User: The target is a putative Se/S carrier protein-like domain-containing protein from Vagococcus, possibly just one domain of it.

Target sequence: MNEYYLLSFDSTHQAIKSETLLKGTDYTFRLIPTPGEITAGCGLTLKTEQDVHAIVDFLKERSITWHGLYQVISESGTKVYQEIK

Starting minibinder: SPSREEILDIADSLFERAVEFVEDGYPPQFFNVLKDFFKDDPELYEKMVEAVEEYMKNKDKEELREKAREIVLKYYKEHNQ

Predicted complex (target, then binder):
Amino acid sequence: MNEYYLLSFDSTHQAIKSETLLKGTDYTFRLIPTPGEITAGCGLTLKTEQDVHAIVDFLKERSITWHGLYQVISESGTKVYQEIK
Amino acid sequence: SPSREEILDIADSLFERAVEFVEDGYPPQFFNVLKDFFKDDPELYEKMVEAVEEYMKNKDKEELREKAREIVLKYYKEHNQ
């Protein structure tokens, strides 16, 4: 099963700041163009295949806010986007 | 408020995204990213767009990086962020 997480942001400032903070860690991630299937305040979204809750906790401790958190499951070329509360 | 070192890290991240979006063929999406980043300063937005457009023509990464640093440093200086 091909599975990953998306973290969308309310602003580009928050997305970019998240990247600069995460670059100092061993967490794996990348910033991608925000998919049309999710809601966001900007065009940059964080994608990761690792434990997203660790990334979220790290960012919370550093006063980063985000717009939404999603789990994406891709099977046979079909993607399902599920918001995580 | 961020330190000079933090501001330069932000500028470098914006530079890396610019290079990546241009190389991956997504220039329109990146201009929307720039518009949001510089929403409080349309003149700096236009300068940054011009810098990215120049990079699309000449592929000079070092020039783009230095221009991004200058523009972002000016942005934070003028907006006290």

Model: All the structures and binding effects discussed here come from computation rather than experiment.

User: The first mutant is Ile10Arg/Glu20Arg. The binder's Ile10 rests against the target's Ile16, while its Glu20 only grazes the target's Arg30 and Leu31. What happens?

Model: It is predicted to bind more weakly than the starting sequence, which remains the parent. No reliable pose emerges. Arg10 may be too polar for a hydrophobic contact, or Arg20 may be repelled by the target's Arg30.

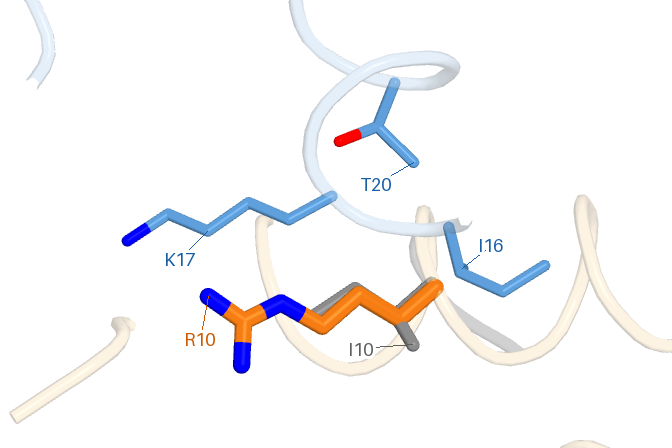
Ile10Arg is overlaid on the parent's pose near Ile16, Lys17 and Thr20, with the old side chain gray, the new one orange and target residues blue. These views use one predicted model apiece and draw its polar contacts as dashes; the description keeps to bonds found in a majority of the models.

User: What about Asp36Trp? The binder's Asp36 lies against the target's Thr12 and hydrogen bonds to its side chain and backbone.

Model: Weaker binding is predicted, so the parent sequence stays. The binder cannot be placed with confidence. Tryptophan probably cannot reproduce those hydrogen bonds, and its large ring may crowd the target's loop.

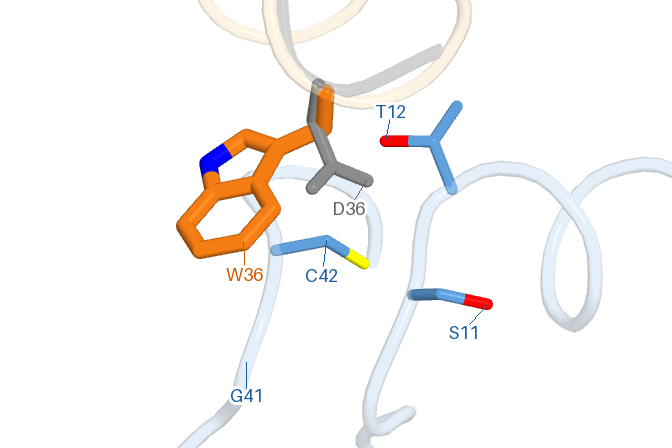
Asp36Trp is overlaid on the parent's pose beside the target's Ser11, Thr12, Gly41 and Cys42.

User: Next is Ser13Phe/Phe30Met. Ser13, in the binder's first helix, hydrogen bonds to the target's Glu19. Phe30, in the second, has no steady contact with the target.

Model: This mutant is predicted to bind more tightly and becomes the parent sequence. Phe13 packs against the target's Ile16, Glu19, Leu31 and Leu44, while Met30 stays out of contact. The binder's Phe21 and Gln29 pick up the target's Ile32 and Pro33, respectively, though its Asp9 and Leu14 lose contacts. Covering a largely hydrophobic patch plausibly outweighs the lost hydrogen bond, but Met30 could also contribute through the fold.

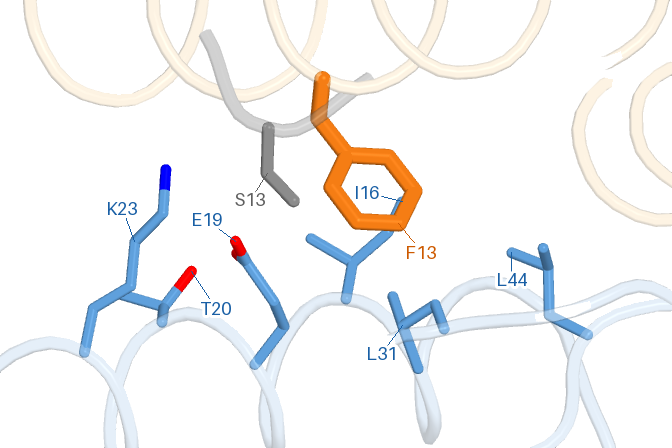
Ser13Phe is shown with the target's Ile16, Glu19, Thr20, Lys23, Leu31 and Leu44.

User: And Asp36Asn? In the new parent sequence, the binder's Asp36 still hydrogen bonds to the target's Thr12.

Model: The prediction is much tighter binding, and Asn36 is carried forward. It hydrogen bonds to the target's backbone at Asp10, Thr12 and Gly41 and to the Thr12 side chain, and it nestles against Ser11, Thr12 and Cys42. Asparagine is about the size of aspartate, but its amide can donate hydrogen bonds to backbone carbonyls. That likely explains the gain, perhaps along with removing a negative charge near the target's Asp10.

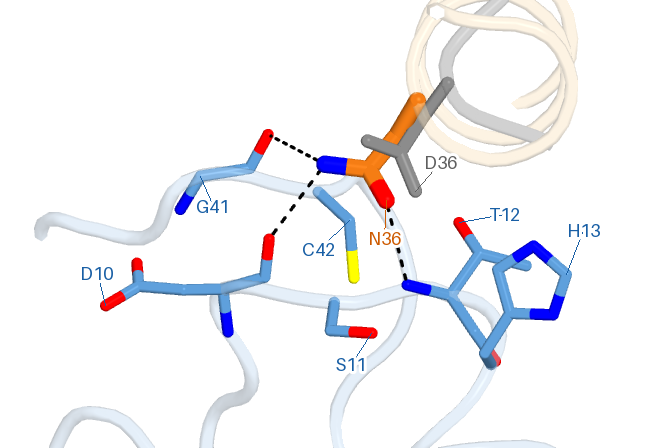
Asp36Asn is shown among the target's Asp10, Ser11, Thr12, His13, Gly41 and Cys42.

User: How does Val33Ala/Val49Ala fare? The binder's Val33 touches the target's Thr12, Gly43 and Leu44, and its backbone hydrogen bonds to Thr12. Val49, in the binder's third helix, makes no lasting target contact.

Model: It is predicted to bind far more weakly, with no dependable pose, and is dropped. Trimming two valines could loosen packing in this particular sequence, but the contacts don't establish a cause or implicate either mutation alone.

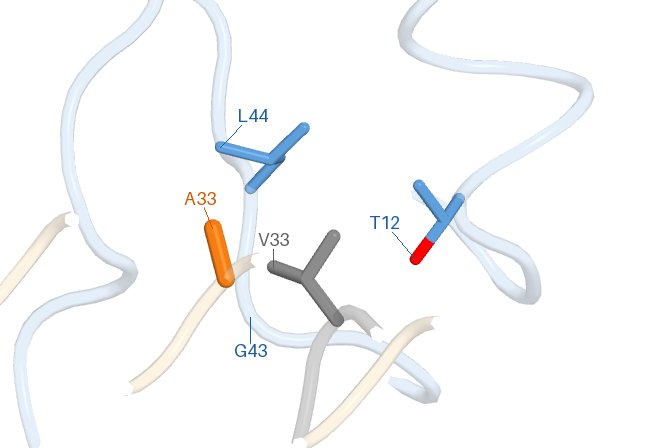
Val33Ala is shown beside the target's Thr12, Gly43 and Leu44.

User: Consider Tyr26Phe/Tyr76Ile. Tyr26, in a binder loop, leans on the target's Pro33. Tyr76, in the binder's fourth helix, just brushes the target's His13.

Model: The model expects much weaker binding and settles on no clear arrangement, so both tyrosines stay. Phenylalanine keeps a ring that could pack on proline, so the contacts explain little. The missing hydroxyl might matter, or Ile76 might disturb the binder's fold.

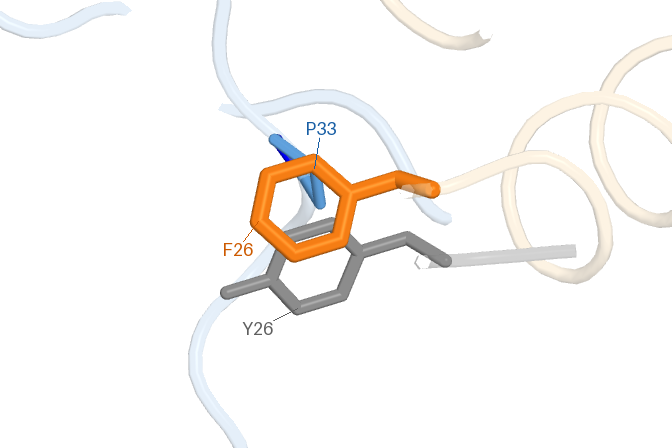
Tyr26Phe is shown next to the target's Pro33.

User: What of Tyr26Val/Val33Arg? The binder's Tyr26 covers the target's Pro33, and its Val33 meets Thr12, Gly43 and Leu44.

Model: This pair is predicted to bind far more weakly than the parent sequence and is set aside. Its placement is uncertain. Valine may be too short to reach the target's proline, and arginine puts a long, charged side chain where space looks limited. Either could be responsible.

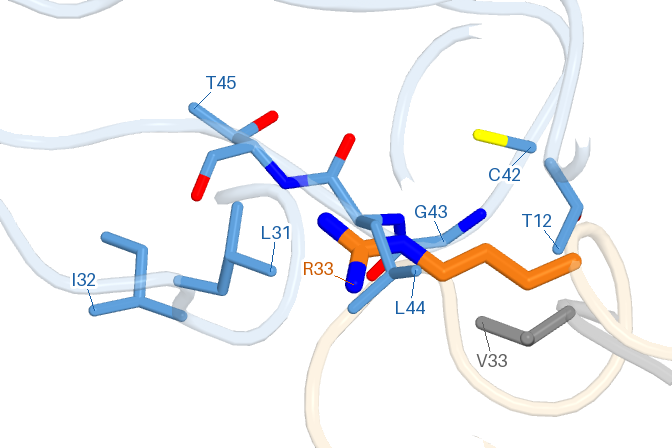
Val33Arg is overlaid on the parent's pose amid the target's Thr12, Leu31, Ile32, Cys42, Gly43, Leu44 and Thr45.

User: Now Gln29Asn/Val33Ala, both in the binder's second helix. Gln29 touches the target's Pro33, and Val33 sits against Thr12, Gly43 and Leu44.

Model: Tighter binding is predicted, making this the parent sequence. Asn29 keeps the contact with the target's Pro33 and adds a hydrogen bond to the Thr34 backbone. Ala33 retains the backbone hydrogen bond to Thr12 and packs only against Leu44. The shorter amide may be better placed to bond, with alanine leaving the helix room to settle. Val33Ala was also in a mutant predicted to bind far more weakly, so its effect seems to depend on what accompanies it.

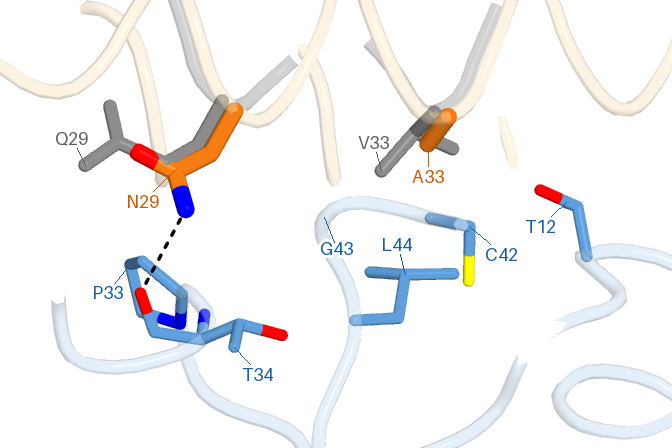
Gln29Asn and Val33Ala are shown with the target's Thr12, Pro33, Thr34, Cys42, Gly43 and Leu44.

User: What does Tyr26Ala/Asn29Asp do? Both binder residues contact the target's Pro33, and Asn29 has that bond to the Thr34 backbone.

Model: Predicted binding is much weaker, no convincing complex forms, and the parent sequence is unchanged. Alanine removes the ring from the proline, while aspartate cannot donate a hydrogen bond as asparagine does. This edge of the interface may lose both supports at once.

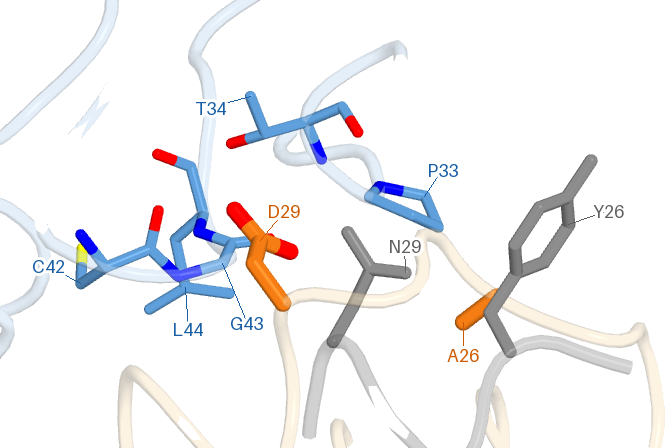
Tyr26Ala and Asn29Asp are overlaid on the parent's pose near the target's Pro33, Thr34, Cys42, Gly43 and Leu44.

User: And Ala33Asn/Asn36Tyr? The binder's Ala33 contacts the target's Thr12 and Leu44. Its Asn36 hydrogen bonds to Asp10 and Thr12 and touches Ser11 and Cys42.

Model: The mutant is predicted to bind far more weakly, without a trustworthy pose, and is not kept. Tyrosine likely cannot fit where the small amide bonds, and Asn33 brings a polar group up to the target's hydrophobic Leu44. This pair can't separate those effects.

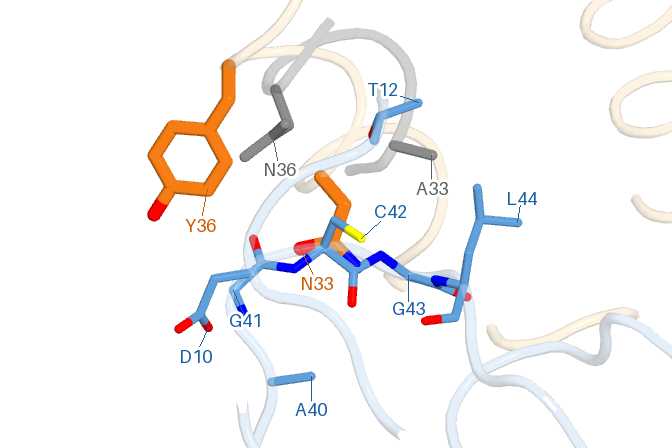
Ala33Asn and Asn36Tyr are overlaid on the parent's pose by the target's Asp10, Thr12, Ala40, Gly41, Cys42, Gly43 and Leu44.

User: How about Arg17Trp/Tyr76Phe? The binder's Arg17 now lies along the target's Leu44, and its Tyr76 hardly reaches His13.

Model: Much weaker binding is expected, and neither mutation is retained. The binder's position is unresolved. A rigid tryptophan may not fit where a flexible arginine does, and it gives up a positive charge near the target's Glu19. A contribution from Phe76 can't be excluded.

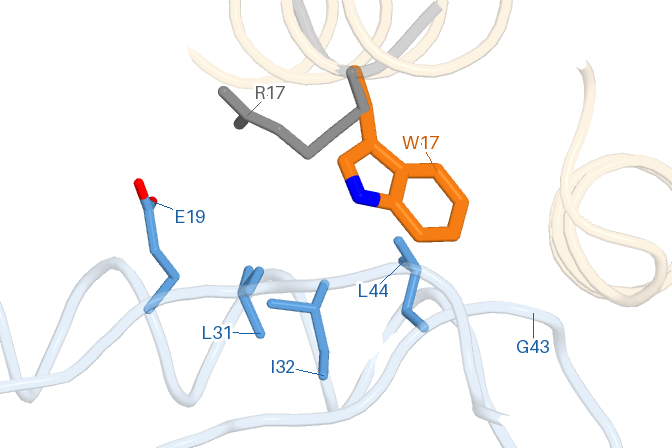
Arg17Trp is overlaid on the parent's pose near the target's Glu19, Leu31, Ile32, Gly43 and Leu44.

User: Take Glu66Arg. Glu66 is in the binder's fourth helix and has no consistent target contact.

Model: It is predicted to bind about as tightly as the parent sequence, which is kept. Arg66 also stays clear of the target, so the charge reversal is probably too remote to matter.

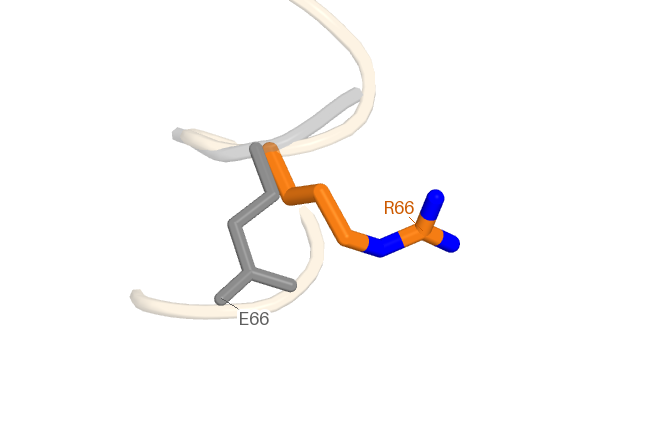
Glu66Arg is shown with no target residue near enough to draw.

User: What about Pro28Asp/Val49Ala? These sit in the binder's second and third helices, and neither touches the target steadily.

Model: The pair is predicted to bind more tightly and becomes the parent sequence. Neither new residue makes a steady contact, yet the binder's Leu14 regains the target's Ile16, and its Asn32 and Asn36 hydrogen bond to the backbone of Gly43 and Gly41, respectively. The effect appears indirect, perhaps a small shift in how the helices sit. Val49Ala also appeared in the much weaker prediction for Val33Ala/Val49Ala, so context seems to matter again.

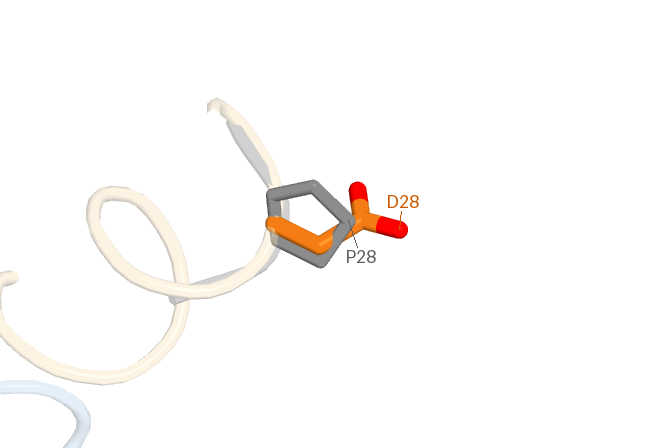
Pro28Asp is shown with no target residue within drawing range.

User: What does Asn36Tyr do alone? The binder's Asn36 currently bonds to the target's backbone at Asp10, Thr12 and Gly41, and touches Ser11 and Cys42.

Model: On its own it is predicted to bind far more weakly, with no well-defined pose, so Asn36 stays. Together with Asp36Trp, this suggests that the site between the target's loops has no room for an aromatic ring and depends on compact hydrogen bonding.

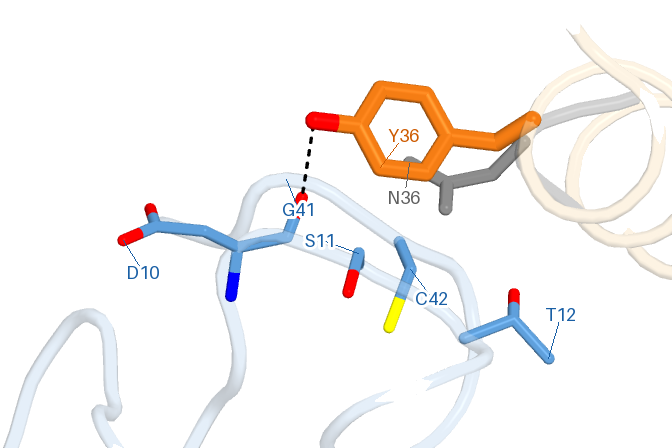
Asn36Tyr is shown with the target's Asp10, Ser11, Thr12, Gly41 and Cys42.

User: Next comes Glu20Arg/Phe37Arg. The binder's Glu20 has no stable contact. Its Phe37 packs against the target's Thr12, His13 and Ile16, with a backbone hydrogen bond to His13.

Model: The prediction is far weaker binding and an uncertain pose, so the parent sequence stands. Arginine probably replaces the ring's hydrophobic packing poorly. However, Glu20Arg has now appeared in two mutants with weaker predictions and may share the blame.

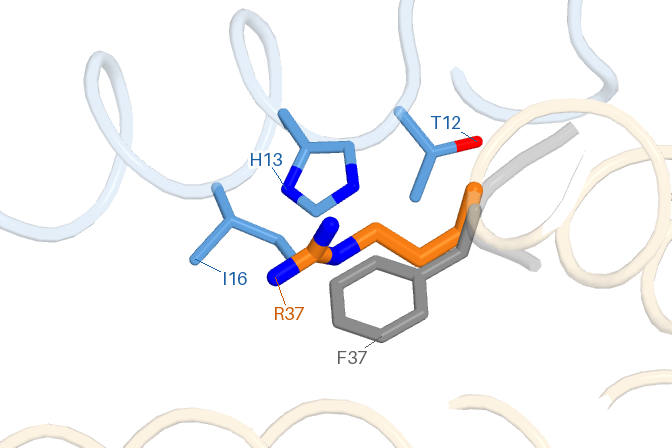
Phe37Arg is overlaid on the parent's pose against the target's Thr12, His13 and Ile16.

User: And Asn29Tyr/Phe37Tyr? The binder's Asn29 contacts the target's Pro33 and Thr34, while its Phe37 covers Thr12, His13 and Ile16.

Model: This one is also predicted to bind much more weakly and is discarded. No pose is credible enough to show contacts. Tyr29 likely forfeits the short amide's backbone bond, and the hydroxyl of Tyr37 may be hard to accommodate against the target's helix.

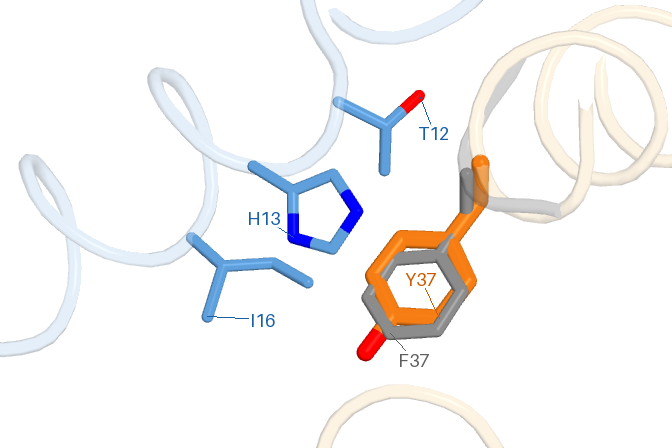
Phe37Tyr is overlaid on the parent's pose beside the target's Thr12, His13 and Ile16.

User: How does Arg17Met/Phe37Trp compare? The binder's Arg17 touches the target's Leu44, and its Phe37 sits on Thr12, His13 and Ile16.

Model: Binding is predicted to be far weaker, with no reliable placement, so nothing is carried forward. Tryptophan may be too large for that spot, and methionine lacks arginine's charge. Every replacement tried at either position has a much weaker prediction, though always alongside a second mutation.

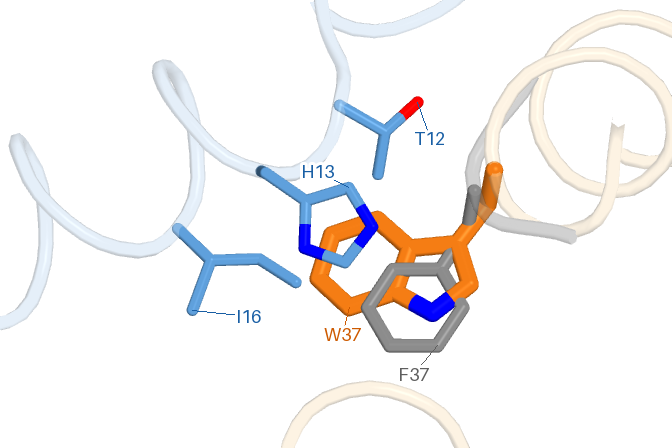
Phe37Trp is overlaid on the parent's pose near the target's Thr12, His13 and Ile16.

User: What about Asn29Gln/Ala33Val, which restores two starting residues? The binder's Asn29 contacts the target's Pro33 and Thr34, and its Ala33 meets Thr12 and Leu44.

Model: It is predicted to bind more weakly, so Asn29 and Ala33 remain. Gln29 still touches the target's Pro33 but loses the Thr34 bond. Val33 adds packing on Thr12 and Gly43 and a backbone bond to Cys42. Meanwhile, the binder's Asn32 and Asn36 lose their bonds to the target's Gly43 and Gly41, and its Leu14 leaves Ile16. The larger pair may hold the helix slightly out of position, costing more than valine's extra contacts provide.

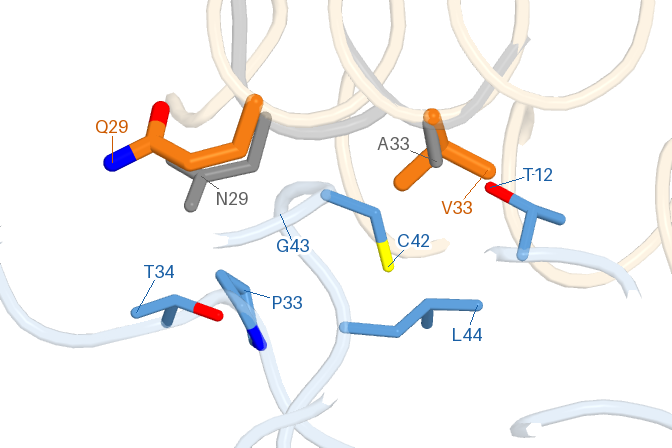
Asn29Gln and Ala33Val are shown with the target's Thr12, Pro33, Thr34, Cys42, Gly43 and Leu44.

User: Which sequence comes out best overall?

Model: The one carrying Ser13Phe/Pro28Asp/Gln29Asn/Phe30Met/Val33Ala/Asp36Asn/Val49Ala. It is predicted to bind much more tightly than the starting sequence, with a confidently modelled interface.

Final sequence: SPSREEILDIADFLFERAVEFVEDGYPDNMFNALKNFFKDDPELYEKMAEAVEEYMKNKDKEELREKAREIVLKYYKEHNQ

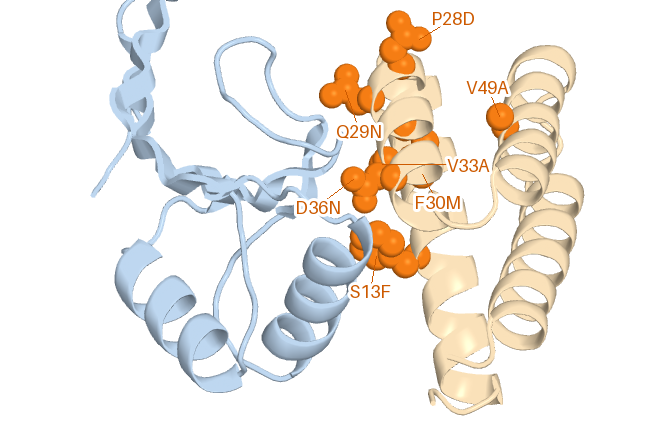
The whole final complex is shown with the target pale blue, the binder pale orange and the side chains that differ from the start as orange spheres.

User: What does this target want from a binder?

Model: The predictions favor hydrophobic packing alongside small amides that bond to the target's backbone. On the binder's first helix, Ile10 and Leu14 meet the target's Ile16, Phe13 spans Ile16, Glu19, Leu31 and Leu44, and Arg17 lies on Leu44. The binder's Phe21 and Tyr26 set rings against the target's Pro33, and its Phe37 covers Thr12, His13 and Ile16.

On the binder's second helix, the clearest preference is asparagine at 36, which bridges the target's loops at Asp10 and Gly41. The binder's Asn29 and Asn32 add backbone bonds to the target's Thr34 and Gly43, and a small alanine at 33 is favored together with Asn29.

The predictions argue against aspartate or large aromatic rings at binder position 36. Less certainly, since the evidence comes from paired mutations, they discourage arginine at 10 or 20, larger polar residues at 33, and replacing Arg17, Tyr26, Phe37 or Tyr76.